# Shaping a nanobody against coproporphyrinogen III oxidase

The target is coproporphyrinogen III oxidase from Flavobacterium, or possibly one domain of it. The site spans helical surfaces and adjoining loops.

Target sequence: MKIRFSENELNFLKSTLFKEKINLDLTLIKEEMTNISDDFADEIRDWALEKQQVVGFDENYELTKEGKILENIIDKLCN

Starting nanobody: QVQLQESGGGLVQAGGSLRLSCAASGSLSGIKVLGWYRQAPGKEREQVAGILIGGLTFYADSVKGRFTISRDNDTVYLQMNSLKPEDTAVYYCAAALSFSAVRSGDYDYWGQGTQVTVSS

Computed backbone of the complex, before any changes:
């Protein structure tokens, strides 16, 4: 699988995912990723889906800034 | 492209139950939200319930505690208990490519609808 993250998406992953998922080989996460396993991509996507439900909506059910970033990450991790 | 087909509508007496099904076909890649809407004659279409692909559910206040949305792979269900005449409407299944649809109601794909009629 080949994935390209924007600078904002990569920075978001570095500030959140890296703190929460110590069981992943996080050295594999960079702006352009090639030949990543489906299992690795699924792990990140599942984390992002859970995170979306926690921080992705405000009290008026509108997408937050984090929610928009997470949506783009989720889209890029879908085959 | 997603195609949605509702089933399970019909006539039921007040206090009764119905279970609606929505079969989704085609590619579900990119779908973020699946939901049920209803439209009664002379009224605006209103959101009834929804489910995020991550599993979180949400409901309109008018149906909370009586209706349950669930998902099994490509099929979405709406279990409707303690039905009232006010629940009479055409019920639509819908799917959205963005989580923003939860608030906006701007769903990308819609079924043809199934009639639910609750008699007193």
């Amino acid at each position: 699988m080949k994935i390209r993250f924007s600078e904002n998406e990569l920075n978001f992953l570095k500030s959140t995912l890296f703190k929460e998922k110590i069981n992943l080989d996080l050295t594999l996460i960079k702006e352009e990723m090639t030949n990543i396993s489906d299992d690795f991509a699924d792990e990140i996507r599942d984390w992002a889906l859970e995170k979306q439900q926690v921080v992705g909506f405000d009290e008026n059910y509108e997408l937050t800034k984090e929610g928009k970033i997470l949506e783009n990450i989720i889209d890029k991790l879908c085959n | 492209q997603v195609q949605l087909q509702e089933s399970g509508g019909g006539l039921v007496q007040a206090g009764g139950s119905l279970r609606l099904s929505c079969a989704a076909s085609g590619s579900l890649s990119g779908i973020k939200v699946l939901g049920w809407y209803r439209q009664a004659p002379g009224k605006e279409r209103e959101q009834v319930a929804g489910i995020l692909i991550g599993g979180l559910t949400f409901y309109a206040d008018s149906v909370k505690g009586r209706f349950t949305i669930s998902r099994d792979n490509d099929t979405v269900y709406l279990q409707m208990n303690s039905l009232k005449p006010e629940d009479t409407a055409v019920y639509y299944c819908a799917a959205a490519l963005s989580f923003s649809a939860v608030r906006s109601g701007d769903y990308d794909y819609w079924g043809q609808g199934t009639q639910v009629t609750v008699s007193s």

Every structure and binding outcome here is computed, not measured. Numbering is sequential along each chain, without an antibody scheme, and all swaps are in the binder.

Initially, the binder's CDR1 loop pairs with target D75, CDR2 meets target Q53 and F57, and CDR3 covers a patch that includes target F57, Y61, L63 and E71. Each variant is built on and compared with the current lead, the best design so far.

## The surface around target F57

The first variant combines L52→H and L97→V. In CDR2, L52 rests against target F57, while L97 in CDR3 has no steady partner. With these swaps introduced, predicted affinity falls sharply. No reliable pose emerges, though a polar histidine may suit the phenyl ring less well than leucine.

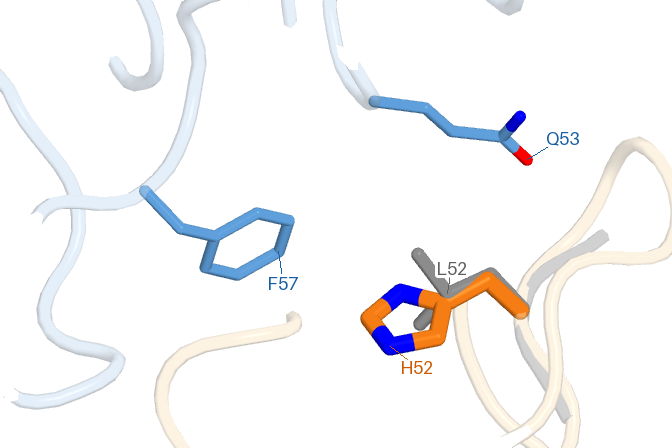
L52→H overlaid on the earlier pose near target Q53 and F57, with the old side chain gray, the new orange and target residues blue. The close-ups each come from a single predicted structure, whose polar contacts are dashed; the text goes by what most predictions agree on, which may be fewer bonds.

S98→R and R103→Y both alter CDR3, where S98 hydrogen-bonds to target E71 and R103 lies against target Y61 and E62. The pair is expected to lower affinity greatly. The binder cannot be placed with confidence, so contacts do not reveal which swap is responsible.

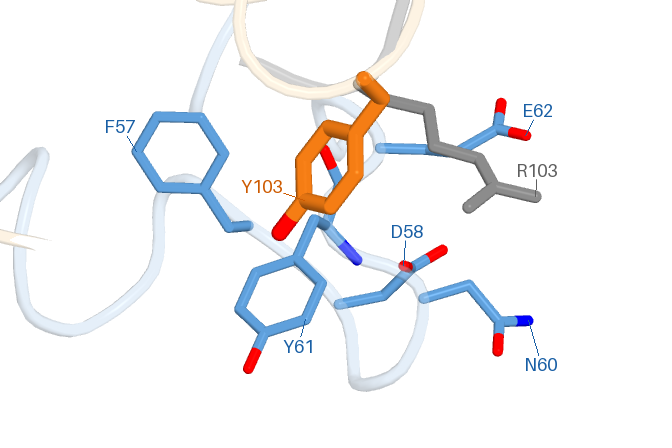
R103→Y overlaid on the earlier pose near target Y61 and E62.

Next come S29→F and F99→M. S29 in CDR1 grazes target C78, whereas F99 in CDR3 nestles among target Q52, F57, L63, E71 and I74. Our computational screen predicts much weaker binding, with no dependable pose. A flexible methionine may fill this pocket less fully than a flat ring.

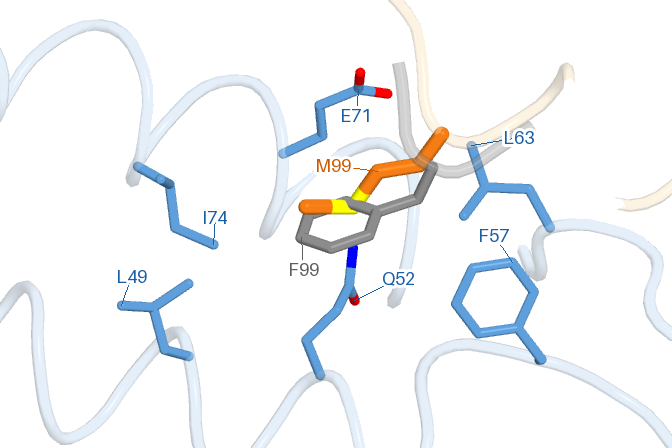
F99→M among target Q52, F57, L63 and I74.

## The Q53 helix and the neighboring pocket

G54→L and L56→R change CDR2. G54 only brushes target Q53, while L56 lies against it and hydrogen-bonds to it through the binder backbone. The model indicates essentially unaltered binding, so the starting design remains the current lead. L54 now covers target L49, E50 and Q53, and R56 adds a hydrogen bond to the Q53 backbone. Binder K32 and F58 also gain contacts with target E71 and Y61, respectively. Why these additions bring no benefit is unclear.

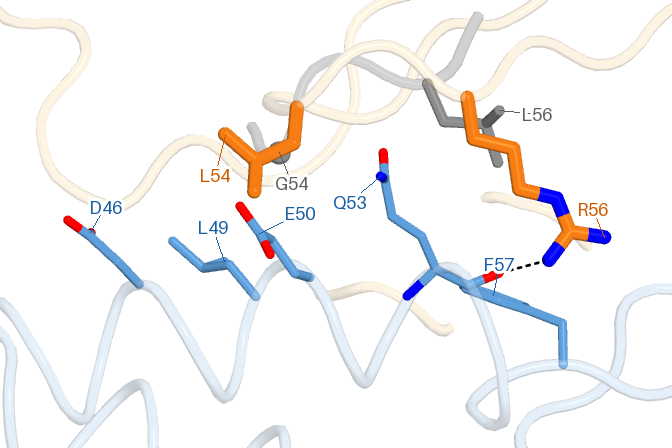
G54→L and L56→R beside target L49, E50 and Q53.

S29→Y and F99→Y revisit the light touch on target C78 and the ring in the pocket. With both introduced, predicted affinity drops steeply, and no trustworthy pose results. Together with the methionine variant, this suggests a pocket fitted to phenylalanine, although position 29 changes both times.

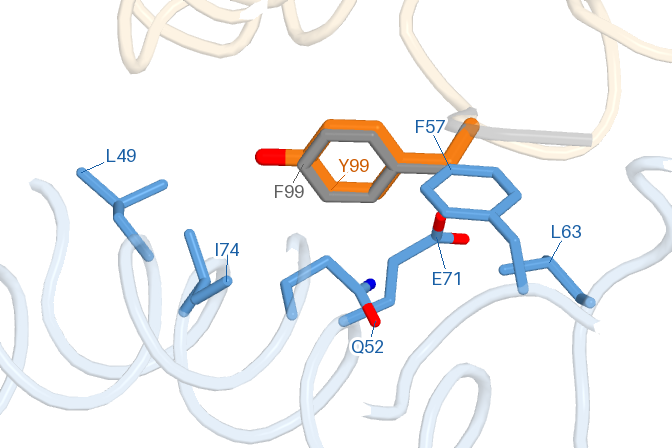
F99→Y overlaid on the earlier pose among target F57, L63 and I74.

S29→L and G54→K enlarge two residues that skim target C78 and Q53, respectively. These swaps are expected to raise affinity, and the variant becomes the current lead. L29 still only grazes C78, but K54 forms a salt bridge with target D46, lies along L49, E50 and Q53, and makes a backbone hydrogen bond to Q53. Binder L52 also settles against Q53. Closer seating of CDR2 may explain the gain, though neither swap is tested alone.

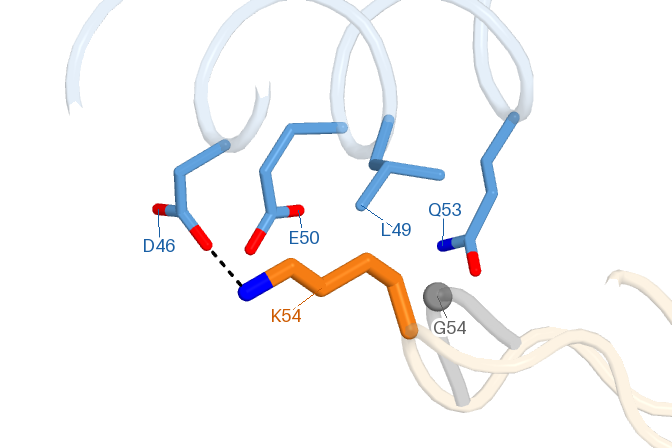
G54→K beside target D46, L49, E50 and Q53.

K54→G removes that lysine from the helix, while S100→R replaces a CDR3 serine in faint contact with target L63. Our screen predicts far weaker binding. G54 merely skims target E50 and Q53, and R100 reaches L63 but sits near target K68. Lost packing and repulsion between positive charges could both contribute.

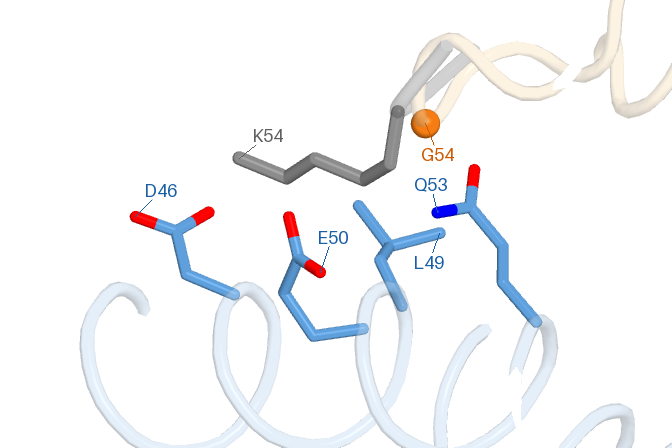
K54→G beside target D46, L49, E50 and Q53.

## Target E71 and the Y61 loop

S98→I accompanies R103→N. In the current lead, S98 bonds to target E71, while R103 touches target Y61 and forms a salt bridge with E62. The model points to severely impaired binding and gives no secure pose. Isoleucine lacks a hydroxyl and asparagine lacks a charge, so both polar links are plausibly lost.

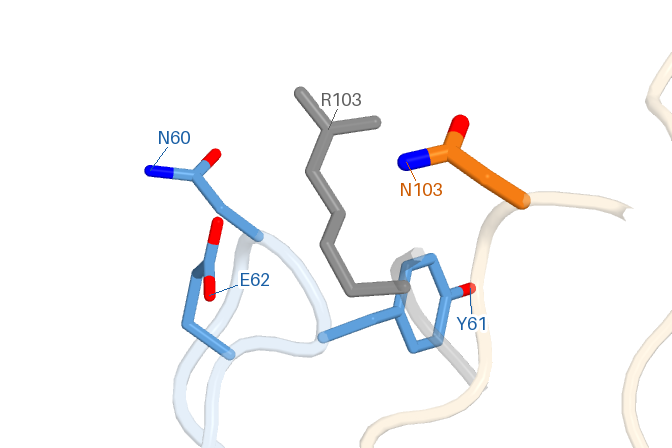
R103→N overlaid on the earlier pose near target Y61 and E62.

F58→L replaces a CDR2 ring resting on target Y61, and S98→N replaces the serine bonded to target E71. With these swaps, computed affinity falls heavily, and the pose is uncertain. Leucine may cover the tyrosine poorly, and position 98 may need serine's small size as well as its polarity.

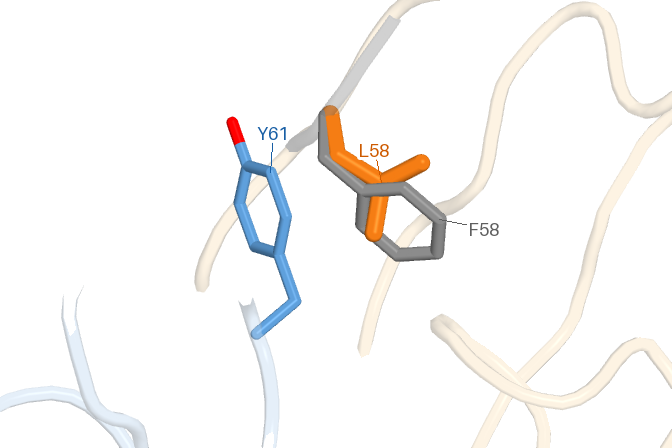
F58→L overlaid on the earlier pose beside target Y61.

## From target Q53 to D75

K54→A trims the lysine that reaches target D46, and L56→K replaces the leucine against target Q53. The pair is expected to increase affinity, and both swaps enter the current lead. A54 gives up the salt bridge but still contacts target L49 and Q53, while K56 adds a hydrogen bond to the Q53 backbone. The bridge thus appears dispensable here, with a methyl group perhaps providing enough packing.

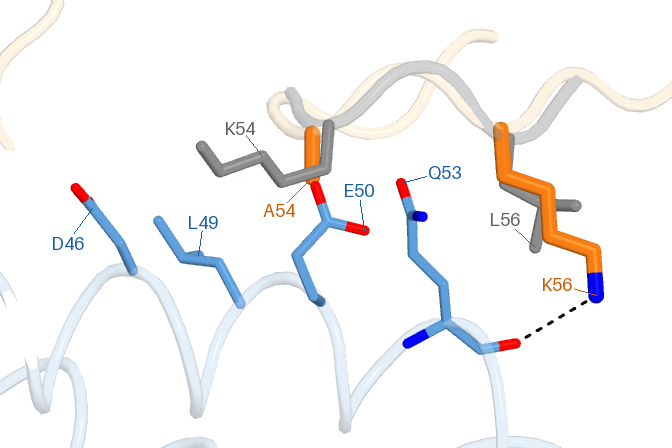
K54→A and L56→K near target D46, L49 and Q53.

G30→R adds a side chain at a CDR1 position with no steady partner, and K56→R exchanges the lysine on target Q53. Our screen predicts stronger binding, and both are carried forward. R30 forms a salt bridge with target D75, hydrogen-bonds to its backbone and leans on C78. Binder L29 gains a backbone hydrogen bond to target R45, although binder R103 leaves target Y61. Since R56 repeats the lysine's contacts, R30 is the likelier, though unproven, source of the gain.

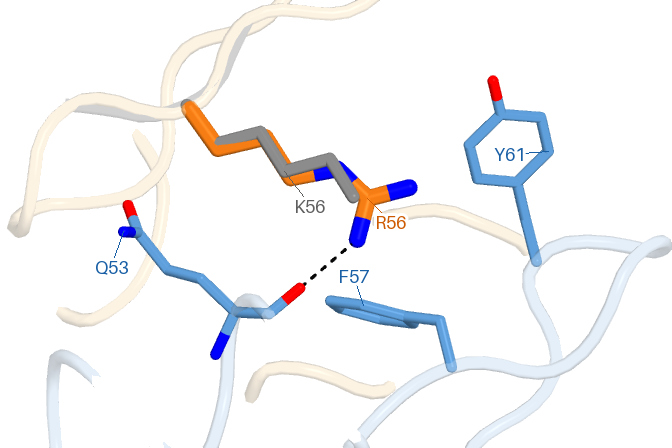
K56→R near target Q53, F57 and Y61.

R30→K and K32→R exchange the two CDR1 residues paired with target D75, of which K32 also touches target I74. Modelled binding is impaired. R32 preserves the old contacts, but K30 only brushes target N79, and the bond from binder L29 to target R45 disappears. Charge alone seems insufficient at position 30, where arginine's branched tip can donate several hydrogen bonds across a broad edge.

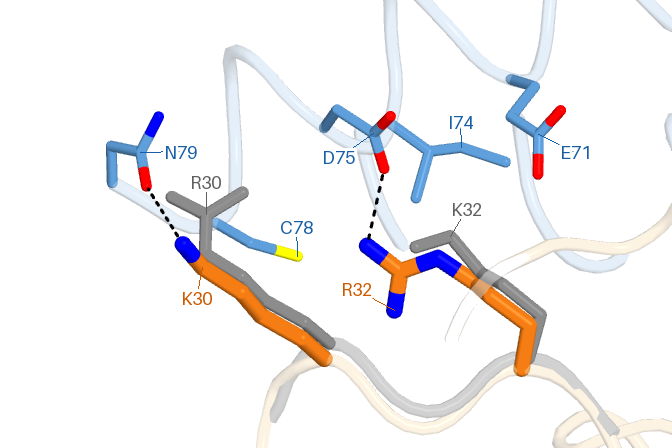
R30→K and K32→R near target I74, D75, C78 and N79.

## The pocket rim at target L63

S100→W enlarges a serine that skims target L63 and E71, while R103→N replaces the charged partner of target E62. With these introduced, predicted affinity plunges. No convincing pose is found, leaving crowding at the rim and loss of the salt bridge as possible causes.

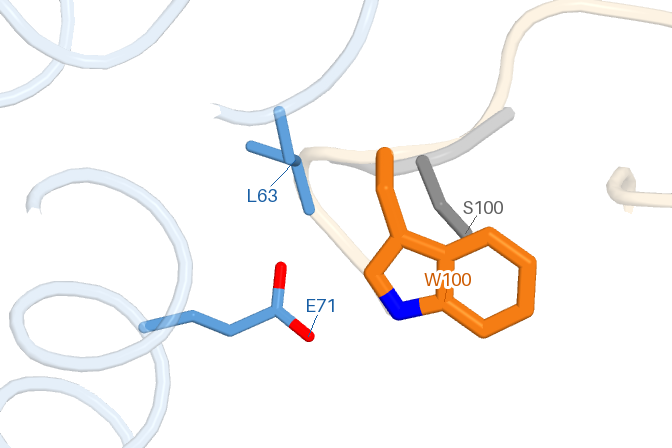
S100→W overlaid on the earlier pose near target L63 and E71.

F99→W and S100→L add bulk to both the ring in the pocket and the serine at its rim. They are expected to lower affinity markedly, and the binder's placement is unresolved. Tryptophan may be too large, consistent with a close fit around phenylalanine, but the leucine could also interfere.

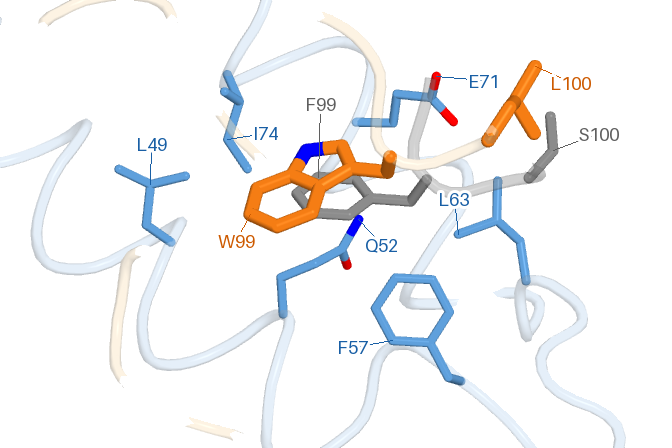
F99→W and S100→L among target F57, L63, E71 and I74.

## The L49 patch and the edges of the site

A54→G removes the methyl group on target L49 and Q53, and R56→K replaces the arginine bonded to Q53. Our screen predicts weaker binding. G54 hardly reaches Q53, K56 lacks the bond to its backbone, and binder L52 loses contact with it. Because K56 makes that bond when paired with A54, the alanine may help seat the whole loop.

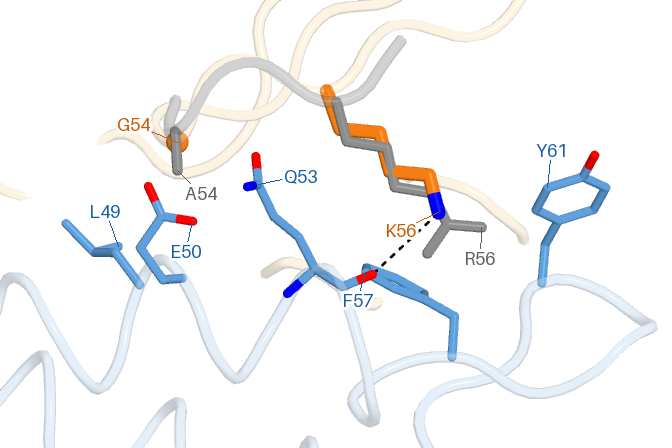
A54→G and R56→K near target L49, Q53 and F57.

R30→N shortens the residue holding target D75 and C78, and A54→L enlarges the one on target L49 and Q53. The model indicates greatly impaired binding. L54 adds contact with target E50, but N30 only grazes C78. Binder L29, I53 and F99 lose their respective contacts with target R45, L49 and I74. Leucine at 54 appears earlier without a net penalty, so the missing arginine is the stronger suspect.

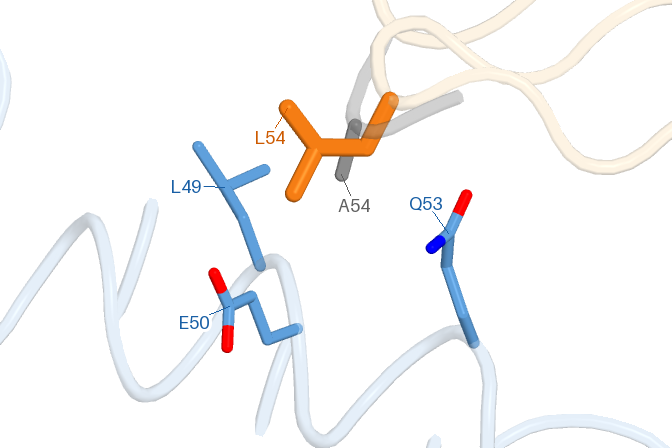
A54→L beside target L49, E50 and Q53.

L29→Y and R103→T follow. L29 rests on target C78 and bonds through its backbone to target R45, while R103 pairs with target E62. With both swaps, predicted affinity falls. Y29 keeps the leucine's contacts, and T103 touches target Y61 and E62 without a salt bridge, suggesting that the charge matters.

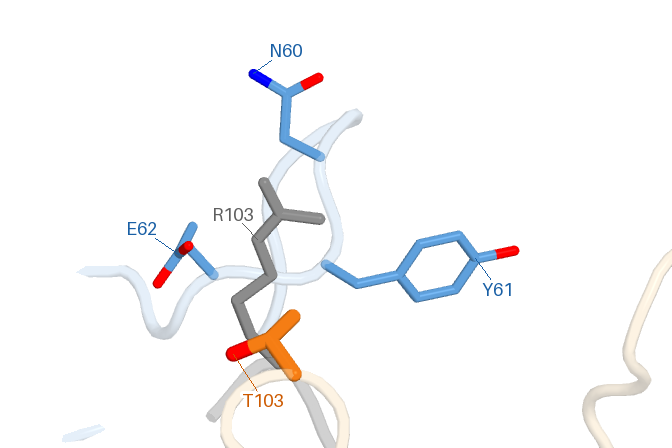
R103→T beside target N60, Y61 and E62.

I53→L and A54→Y alter CDR2 neighbors that both touch target L49, with A54 also meeting target Q53. The pair is expected to lower affinity substantially. L53 stays on L49, while Y54 leaves it, contacts Q53 and hydrogen-bonds to target Q52. Binder L52 and G55 lose their links to Q53, and binder R30 comes off target C78. The large ring may push the loop out of position.

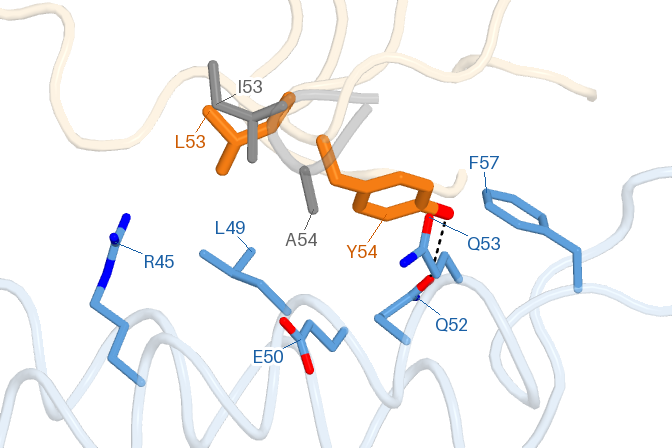
I53→L and A54→Y near target L49, Q52 and Q53.

## The whole interface

The best design overall carries S29→L, G30→R, G54→A and L56→R. It is predicted to bind far better than the starting nanobody, and its interface is modelled with confidence.

Final nanobody: QVQLQESGGGLVQAGGSLRLSCAASGSLLRIKVLGWYRQAPGKEREQVAGILIAGRTFYADSVKGRFTISRDNDTVYLQMNSLKPEDTAVYYCAAALSFSAVRSGDYDYWGQGTQVTVSS

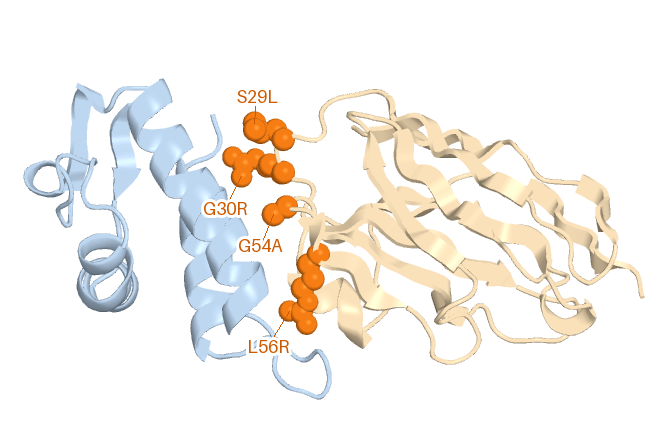
The final complex, with the target pale blue, the binder pale orange and side chains that differ from the start as orange spheres.

Because swaps always come in pairs, preferences at single positions remain inferences. In CDR3, the predictions favor phenylalanine at 99 for the pocket, serine at 98 for target E71, and arginine at 103 for target E62. A small residue at 100 suits the rim, and binder V102, never varied, covers target F57 and Y61.

In CDR2, they favor hydrophobic L52, I53 and F58 against target F57, L49 and Y61, respectively, with a compact alanine at 54 and a long hydrogen-bond donor at 56 for target Q53. In CDR1, they favor R30 and K32 converging on target D75, with L29 beside target C78.

The predictions argue against replacing F99, even with another aromatic residue, enlarging S98 or S100, or giving up arginine at 30 or 103. They also disfavor glycine or tyrosine at 54. Extra contacts alone do not ensure better predicted binding, so a new side chain should be judged by how well all three loops stay seated.